# Shaping a nanobody against the toxin RelE

Our target was RelE, an addiction module toxin from Verrucomicrobiota. Its site combined two helical patches, neighbouring strands and some loop residues, a mixture of hydrophobic and charged side chains.

Here is the target: MRLTPAPDRHNLCRVRVIKEKFLREAAPAKSKAGKWLLTWIAVVKNADWRSIRDVRATYPSADPVKVASGRMVTIFNVCGNDFRLITAIHYDKQRLYTLRFMTHADYSKNDWKKEL

And here is the starting binder, a nanobody: QVQLVESGGGLVQAGDSLRLSCAASGRTSSIFVMAWFRQAPGKEREFVAAIIWSSGYTYYADSVRGRFTISKDNAKNTVNLRMNSLKSEDTAIYYCAALNYYSYDAIPRPSEYKYWGQGTQVTVSS

The predicted pose of the binder on its target:
């Protein structure tokens, strides 16, 4: 089995974004946040992310956090520091779930940590 | 903090229309979703309709789809629920609620909403 993803173009694994429709509904495509999220979705769908290291190669500020349920989430900065997108990434299945989208101010209250 | 105040409830006859309003005040810039829930006597609070503040996208419970319309007025920070073709089973206390984040799975779940109005009674007689 080959482990060098860049030279092996046959059967590339790519991340599936689960519930991406609703994220686009949350931030209209014409808005600053919507434009950022459309680019993010395209990047993710072409990515072969196997760990947080791979995520951070593209999004250096991505933040893995353990939440109250014991699960790991990965947080992305949207439009610099305007918003936060909270996701769950299942690297073994190449699936990303969009969980919450909120302002930086509400993110900083940490309610999501206790609730997820 | 966000405060929500409902108005427009009342007694109507089956087949009538009624319009509810919900005025939001306080830190309204953090509102992502405004929703209506209702609770009939002896029943759990159930989802009715929601609107995504930024995009205007709407969601409806199956029981009200095609009869109820949710809308927003950005200038007044209000959300309206126009209820047409009212039935006796629509009788309930109607509550306005708000989420300070977007999550599709949270929209129909009353336990996820932090901000609630006091409720307004809608009674539909035959």
């Amino acid at each position: 089995m080959r482990l060098t993803p860049a030279p092996d173009r046959h059967n590339l694994c790519r991340v599936r974004v689960i519930k991406e429709k609703f994220l686009r509904e949350a931030a209209p495509a014409k808005s600053k946040a919507g434009k950022w999220l459309l680019t993010w979705i395209a990047v993710v769908k072409n990515a072969d992310w196997r760990s947080i290291r791979d995520v951070r190669a593209t999004y250096p500020s991505a933040d893995p956090v353990k939440v109250a349920s014991g699960r790991m989430v990965t947080i992305f900065n949207v439009c610099g520091n305007d918003f936060r997108l909270i996701t769950a990434i299942h690297y073994d299945k190449q699936r990303l779930y969009t969980l919450r989208f909120m302002t930086h101010a509400d993110y900083s209250k940490n309610d999501w940590k206790k609730e997820l | 903090q966000v405060q929500l105040v409902e108005s427009g409830g009342g007694l109507v006859q089956a087949g009538d229309s009624l319009r509810l309003s919900c005025a939001a005040s306080g830190r309204t810039s953090s509102i992502f979703v405004m929703a209506w829930f209702r609770q009939a006597p002896g029943k759990e609070r159930e989802f009715v309709a929601a609107i995504i503040w930024s995009s205007g996208y709407t969601y409806y419970a199956d029981s009200v789809r095609g009869r109820f319309t949710i809308s927003k007025d950005n200038a007044k920070n209000t959300v309206n629920l126009r209820m047409n073709s009212l039935k006796s089973e629509d009788t309930a206390i109607y509550y306005c609620a708000a989420l300070n984040y977007y999550s599709y799975d949270a929209i129909p779940r009353p336990s996820e909403y932090k901000y609630w109005g006091q409720g307004t009674q809608v009674t539909v007689s035959s």

All the structures and binding outcomes here were computed, not measured. Numbering runs sequentially along each chain, without an antibody scheme. At each step, a script mutated the best design so far, which I'll call the template.

## Step 1: p.Tyr57Arg and p.Tyr102Met

In the p.Tyr57Arg, p.Tyr102Met variant, the binder's predicted hold on the target was far stronger. In CDR2, tyrosine had simply leaned on target Glu25; arginine added a salt bridge, despite target Lys21 nearby. In CDR3, methionine gave up tyrosine's hydrogen bond to the backbone of target Phe22, but kept the contacts with Phe22 and Ala26 and the backbone pairing with target Phe101. Either mutation may have helped, and this variant became the template.

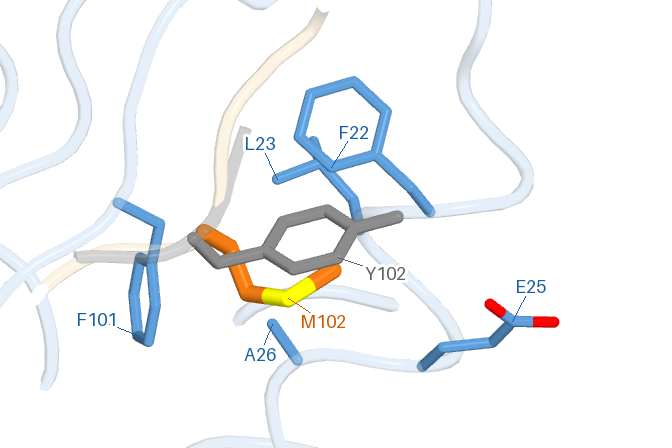
Here is p.Tyr102Met near target Phe22, Ala26 and Phe101, with the old side chain gray, the new one orange and target residues blue. Throughout, dashed lines are the polar contacts of just the one model drawn; only those that persist from model to model count as bonds in the text.

## Step 2: p.Met102Gly and p.Glu112Asp

Together, p.Met102Gly and p.Glu112Asp yielded a binder predicted to grip far less firmly than the template. It could not be placed reliably, so we can only reason from the old contacts. Glycine removed the side chain lying against target Phe22 and Ala26, while aspartate shortened the acid that had reached target Arg100. The template stayed.

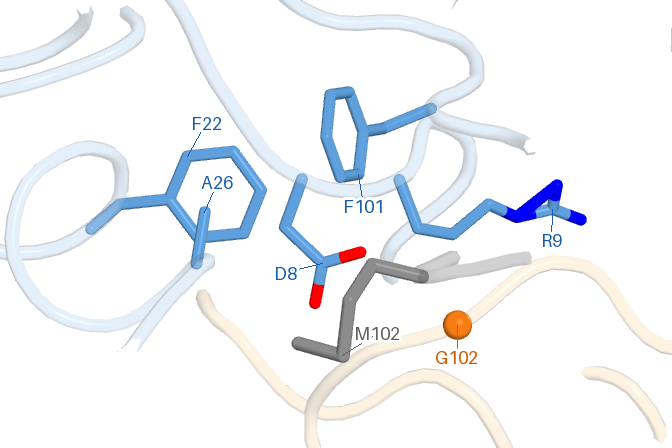
This is p.Met102Gly beside target Phe22, Ala26 and Phe101.

## Step 3: p.Phe32Arg and p.Ser103Phe

In the modelled complex, the p.Phe32Arg, p.Ser103Phe variant bound far less favorably than the template. Its position was uncertain. Binder Phe32, in CDR1, had nestled against target Phe83, Phe101 and Met102, an oily patch that would presumably resist a charge. Binder Ser103 had only grazed target Phe22 and Leu99, but a ring there might have crowded the loop.

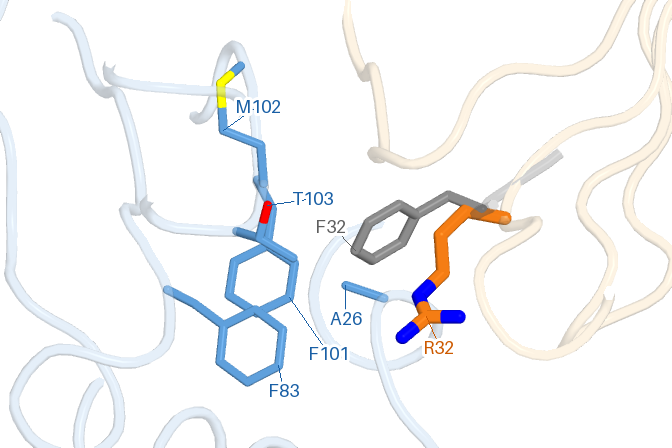
Here p.Phe32Arg appears with target Phe83, Phe101 and Met102.

## Step 4: p.Ser29Ala, p.Ser55Asp and p.Tyr101Glu

With p.Ser29Ala, p.Ser55Asp and p.Tyr101Glu, the binder likely ranked far below the template. No dependable arrangement emerged. Binder Ser29 had merely brushed target Thr103, but binder Ser55 had touched target Glu25, which could repel an aspartate. Binder Tyr101 had rested on target Arg100 and Met102, hydrogen bonding to the arginine, and glutamate could hardly replace that broad ring.

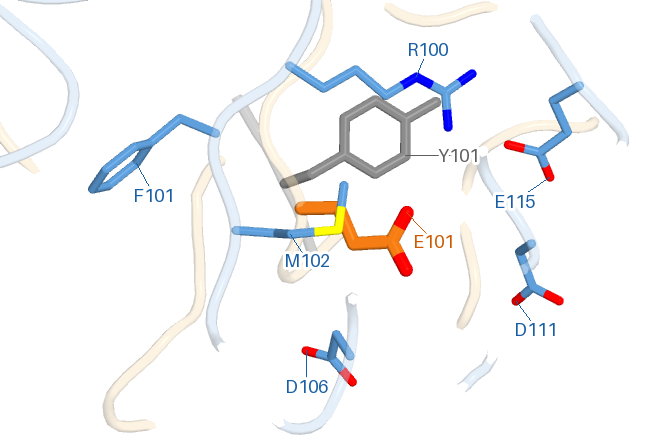
This is p.Tyr101Glu, laid onto the earlier pose, near target Arg100 and Met102.

## Step 5: p.Ser54Phe

Following p.Ser54Phe, the complex was predicted to be about equally stable. This CDR2 serine had hydrogen bonded to the backbone of target Glu25 and touched target Ala27 and Pro28. Phenylalanine lost the bond but extended the contact to Ala26, apparently an even trade. Serine was retained.

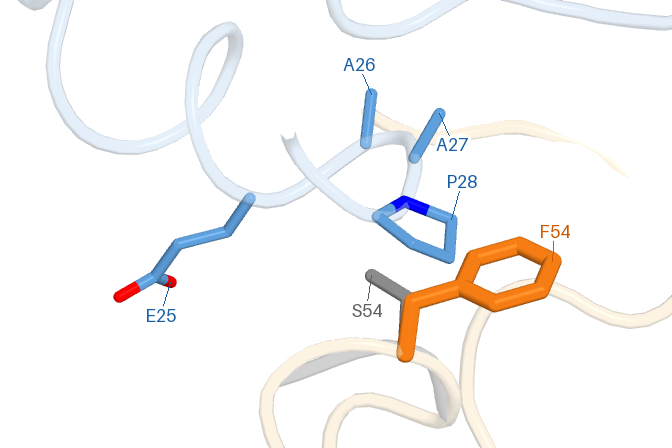
Here is p.Ser54Phe beside target Glu25, Ala26, Ala27 and Pro28.

## Step 6: p.Tyr101Gly and p.Glu112Asp

After p.Tyr101Gly and p.Glu112Asp, the binder was expected to bind far more weakly. We had no trustworthy structure. Glycine removed the ring covering target Arg100 and Met102, and aspartate again shortened Arg100's salt-bridge partner. We couldn't separate those effects, and the template stayed.

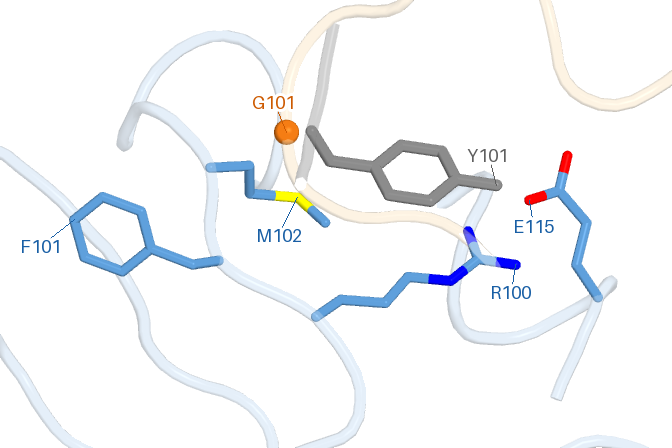
This is p.Tyr101Gly, laid onto the earlier pose, with target Arg100, Phe101 and Met102.

## Step 7: p.Arg57Asp, p.Met102Ala and p.Tyr115Lys

In the variant carrying p.Arg57Asp, p.Met102Ala and p.Tyr115Lys, the computed hold was far weaker. The salt bridge to target Glu25 gave way to two neighbouring acids. Alanine kept the contact with target Phe22 and the backbone pairing, but no longer reached target Ala26. Lysine lost tyrosine's faint contacts with target Asp106 and Lys109. Repulsion and thinner packing plausibly both contributed.

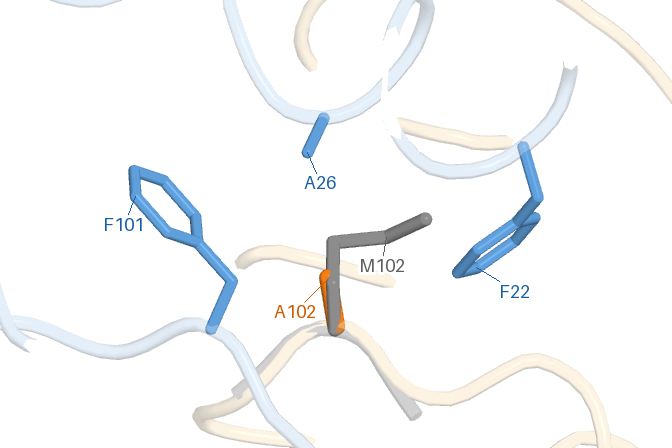
Here is p.Met102Ala against target Phe22, Ala26 and Phe101.

## Step 8: p.Ser55Pro and p.Tyr101Leu

Combining p.Ser55Pro and p.Tyr101Leu gave a binder predicted to grip far less firmly. Its placement was unresolved. Proline may have distorted CDR2 beside target Glu25, and leucine offered target Arg100 neither an aromatic face nor a hydroxyl. Again, the template stayed.

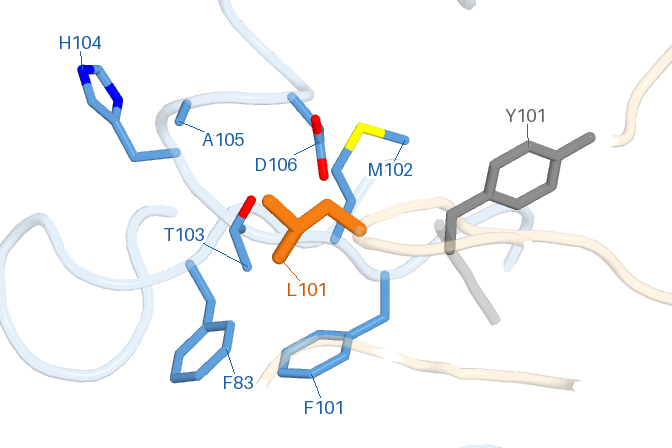
This is p.Tyr101Leu, laid onto the earlier pose, near target Phe101, Met102 and Asp106.

## Step 9: p.Met102Leu and p.Lys114His

Modelled with the target, the p.Met102Leu, p.Lys114His variant bound less favorably than the template. Leucine preserved methionine's contacts and also touched target Glu25. Histidine, however, lost the CDR3 lysine's salt bridges to target Asp111 and Glu115. Histidine is mostly uncharged at neutral pH, so I'd suspect that mutation, though it wasn't tested alone.

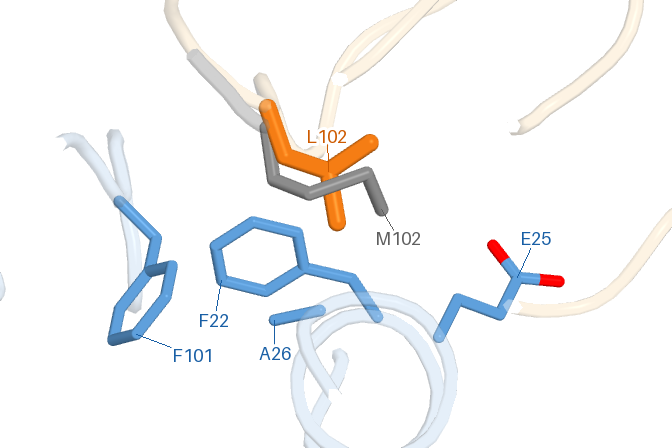
Here is p.Met102Leu with target Phe22, Glu25, Ala26 and Phe101.

## Step 10: p.Tyr104Ser and p.Pro110Glu

With p.Tyr104Ser and p.Pro110Glu, the binder was predicted to rank above the template. Serine kept tyrosine's contacts with target Lys19, Phe22 and Leu99, including the backbone pairing with Leu99, and added a hydrogen bond to the backbone of target Thr98. A small hydroxyl may have suited this strand edge. Binder position 110 made no lasting contact either way. Elsewhere, binder Gln1 and Arg27 gained hydrogen bonds, while binder Glu112 lost its salt bridge. Both mutations entered the template.

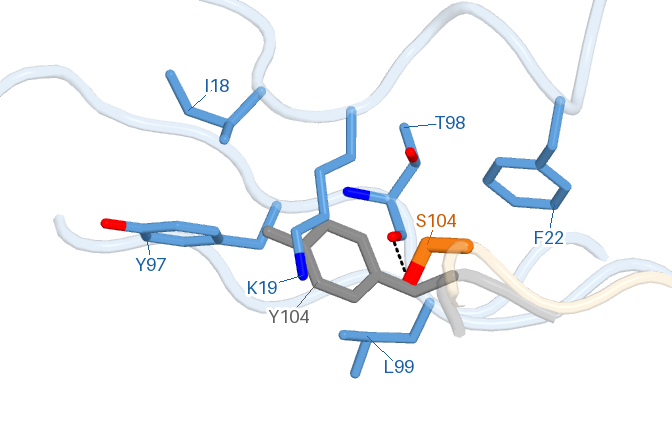
This is p.Tyr104Ser among target Lys19, Phe22, Thr98 and Leu99.

## Step 11: p.Ile52Val and p.Ser104Asp

Following p.Ile52Val and p.Ser104Asp, the modelled complex was less stable. Valine, shorter than isoleucine, scarcely reached target Glu25. Aspartate gained a salt bridge to target Lys19 but lost the hydrogen bonds to target Thr98 and Leu99. Notice that the new charge pair apparently couldn't make up for these losses. The template stayed.

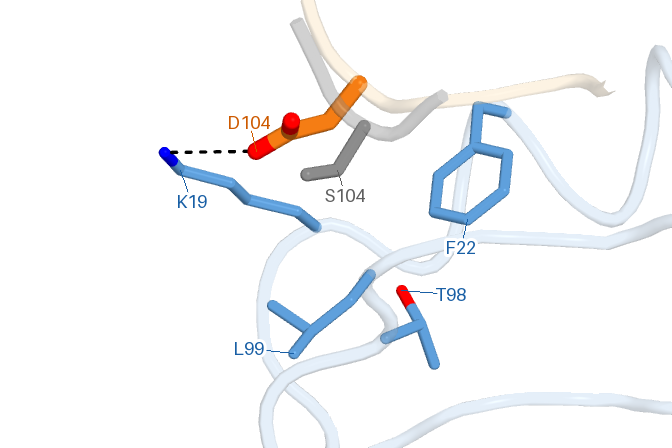
Here is p.Ser104Asp near target Lys19, Phe22, Thr98 and Leu99.

## Step 12: p.Val33Ile, p.Ile52Leu and p.Leu99Arg

After p.Val33Ile, p.Ile52Leu and p.Leu99Arg, the binder was predicted to bind more strongly. Leucine lay against target Glu25 as isoleucine had, and binder positions 33 and 99 made no persistent target contact before or after. Binder Gln1, Arg27 and Ser54 even lost hydrogen bonds, so the contacts didn't explain the gain. All three mutations were carried forward.

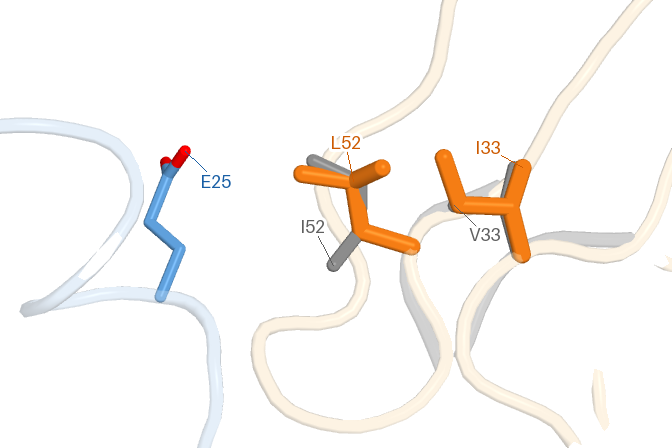
This view shows p.Ile52Leu and p.Val33Ile with target Glu25.

## Step 13: p.Pro108Ser

In the p.Pro108Ser variant, the predicted hold was essentially unchanged. Neither residue at this CDR3 position engaged the target steadily, although binder Leu52 picked up a contact with target Phe22. Proline's rigidity seemed dispensable here, but the template kept it.

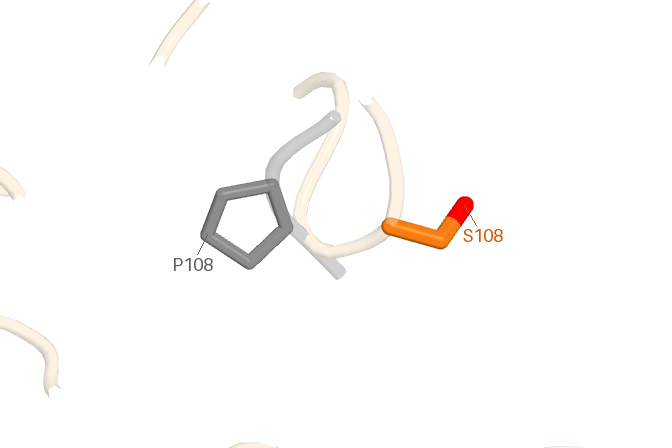
This is p.Pro108Ser, with no target residue close enough to draw.

## Step 14: p.Ser55Lys and p.Asn100Thr

The pair p.Ser55Lys and p.Asn100Thr yielded a binder expected to grip less firmly. Lysine still touched target Glu25 and added a hydrogen bond to the backbone of target Arg24. Threonine kept asparagine's hydrogen bond to target Asp106 but lost the packing, and binder Arg27 lost its salt bridge to that same aspartate. Loosening around Asp106 may have outweighed the gains. The template stayed.

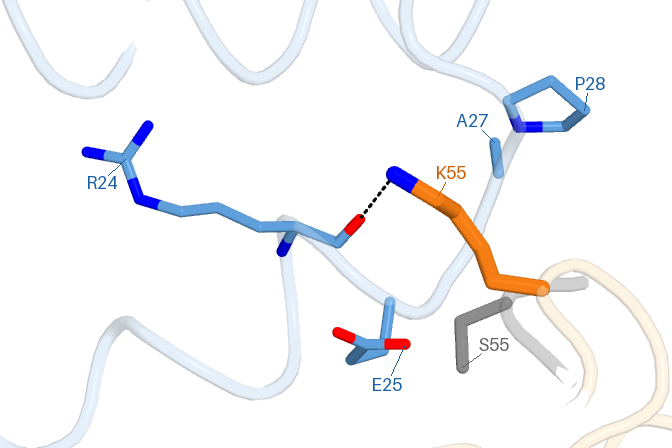
Here is p.Ser55Lys beside target Arg24 and Glu25.

## Step 15: p.Ser29Gly and p.Ser55Tyr

In the computed complex, the p.Ser29Gly, p.Ser55Tyr variant bound less favorably than the template. Glycine skimmed target Thr103 and tyrosine rested on target Glu25, just as the serines had. The contacts offered no explanation, and both serines stayed.

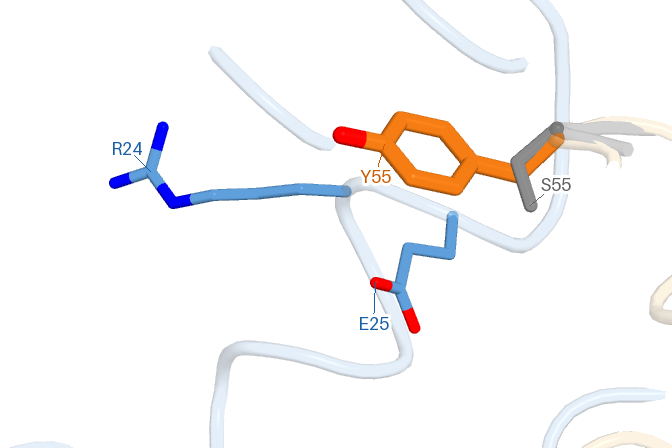
This is p.Ser55Tyr next to target Arg24 and Glu25.

## Step 16: p.Arg27Gln, p.Leu52Ser and p.Ser104Trp

With p.Arg27Gln, p.Leu52Ser and p.Ser104Trp, the binder likely ranked far below the template. Glutamine lost the CDR1 salt bridge to target Asp106. Serine traded leucine's packing against target Glu25 for a hydrogen bond to its backbone. Tryptophan still touched target Lys19 and Phe22 but lost the bonds to target Thr98 and Leu99. Any of these could have hurt, and none was kept.

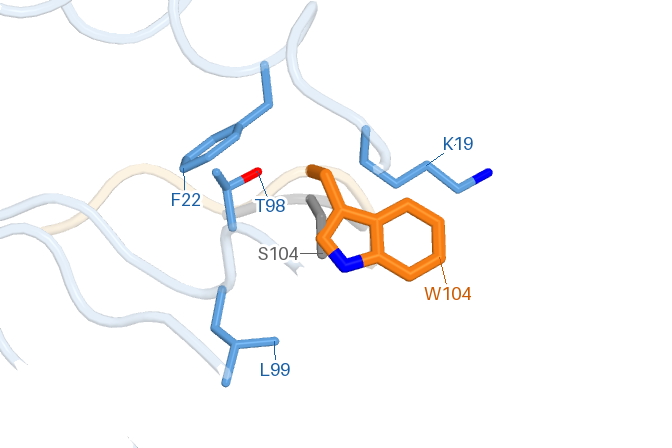
Here is p.Ser104Trp among target Lys19, Phe22, Thr98 and Leu99.

## Step 17: p.Arg57Ser and p.Ser104Thr

Following p.Arg57Ser and p.Ser104Thr, the complex was predicted to be less stable. Serine hardly reached target Glu25, and the salt bridge vanished. Threonine stayed against target Lys19 and Phe22 but lost the bonds to target Thr98 and Leu99, perhaps because its extra methyl shifted the loop. The template stayed.

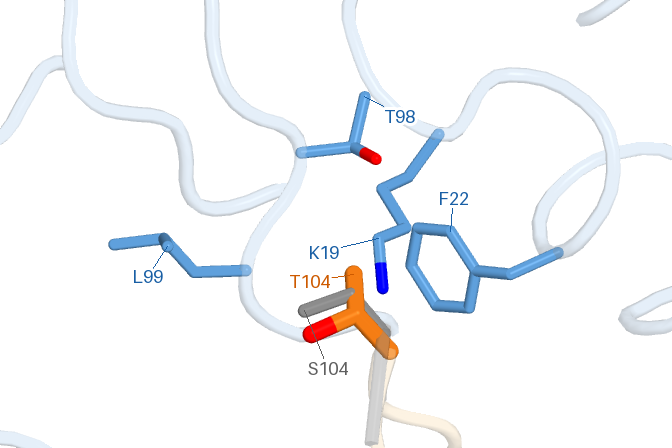
This is p.Ser104Thr near target Lys19, Phe22, Thr98 and Leu99.

## Step 18: p.Glu112Asn

After p.Glu112Asn, the binder was predicted to bind more strongly. The glutamate no longer had a steady target partner, and asparagine found none. Elsewhere, binder Asp105 formed a salt bridge with target Arg100 and binder Ser103 settled against that arginine, while binder Asn100 lost its hydrogen bond to target Asp106. Removing an idle charge may have let CDR3 readjust. This mutation was kept.

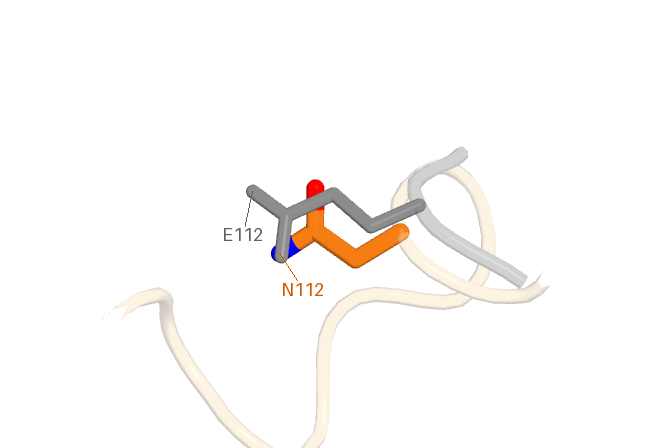
This is p.Glu112Asn, with no target residue near enough to draw.

## What this target wants

That last variant was the best overall, with a confidently modelled interface and far better predicted binding than the start. It carried p.Val33Ile, p.Ile52Leu, p.Tyr57Arg, p.Leu99Arg, p.Tyr102Met, p.Tyr104Ser, p.Pro110Glu and p.Glu112Asn.

Here is its sequence: QVQLVESGGGLVQAGDSLRLSCAASGRTSSIFIMAWFRQAPGKEREFVAAILWSSGRTYYADSVRGRFTISKDNAKNTVNLRMNSLKSEDTAIYYCAARNYMSSDAIPRESNYKYWGQGTQVTVSS

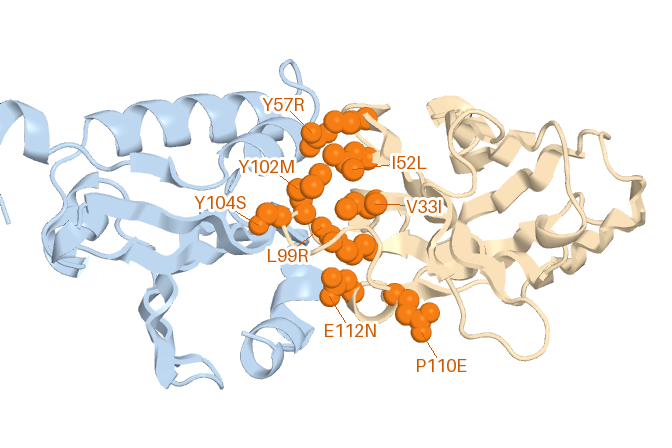
This is the whole final complex, with the target pale blue, the binder pale orange and the changed side chains as orange spheres.

So what did the predictions favor? Most mutations came in groups, so these lessons are inferences. At the core, they favored large side chains: binder Phe32 against target Phe83, Phe101 and Met102, binder Tyr101 over target Arg100 and Met102, and binder Met102 against target Phe22 and Ala26, its backbone paired with target Phe101.

Around that core, they favored complementary charges: binder Arg57 with target Glu25, binder Arg27 with target Asp106, binder Lys114 with target Asp111, and binder Asp105 with target Arg100. On the binder, they also favored leucine at 52, serine at 55, neutral asparagine at 112, and a small serine at 104, beside target Lys19 and Phe22. Positions 54 and 108 tolerated the substitutions tried.

The predictions argued against stripping or charging the binder's core side chains, shrinking its position 52, placing acids beside target Glu25, and giving up the basic partners of the target's acidic residues.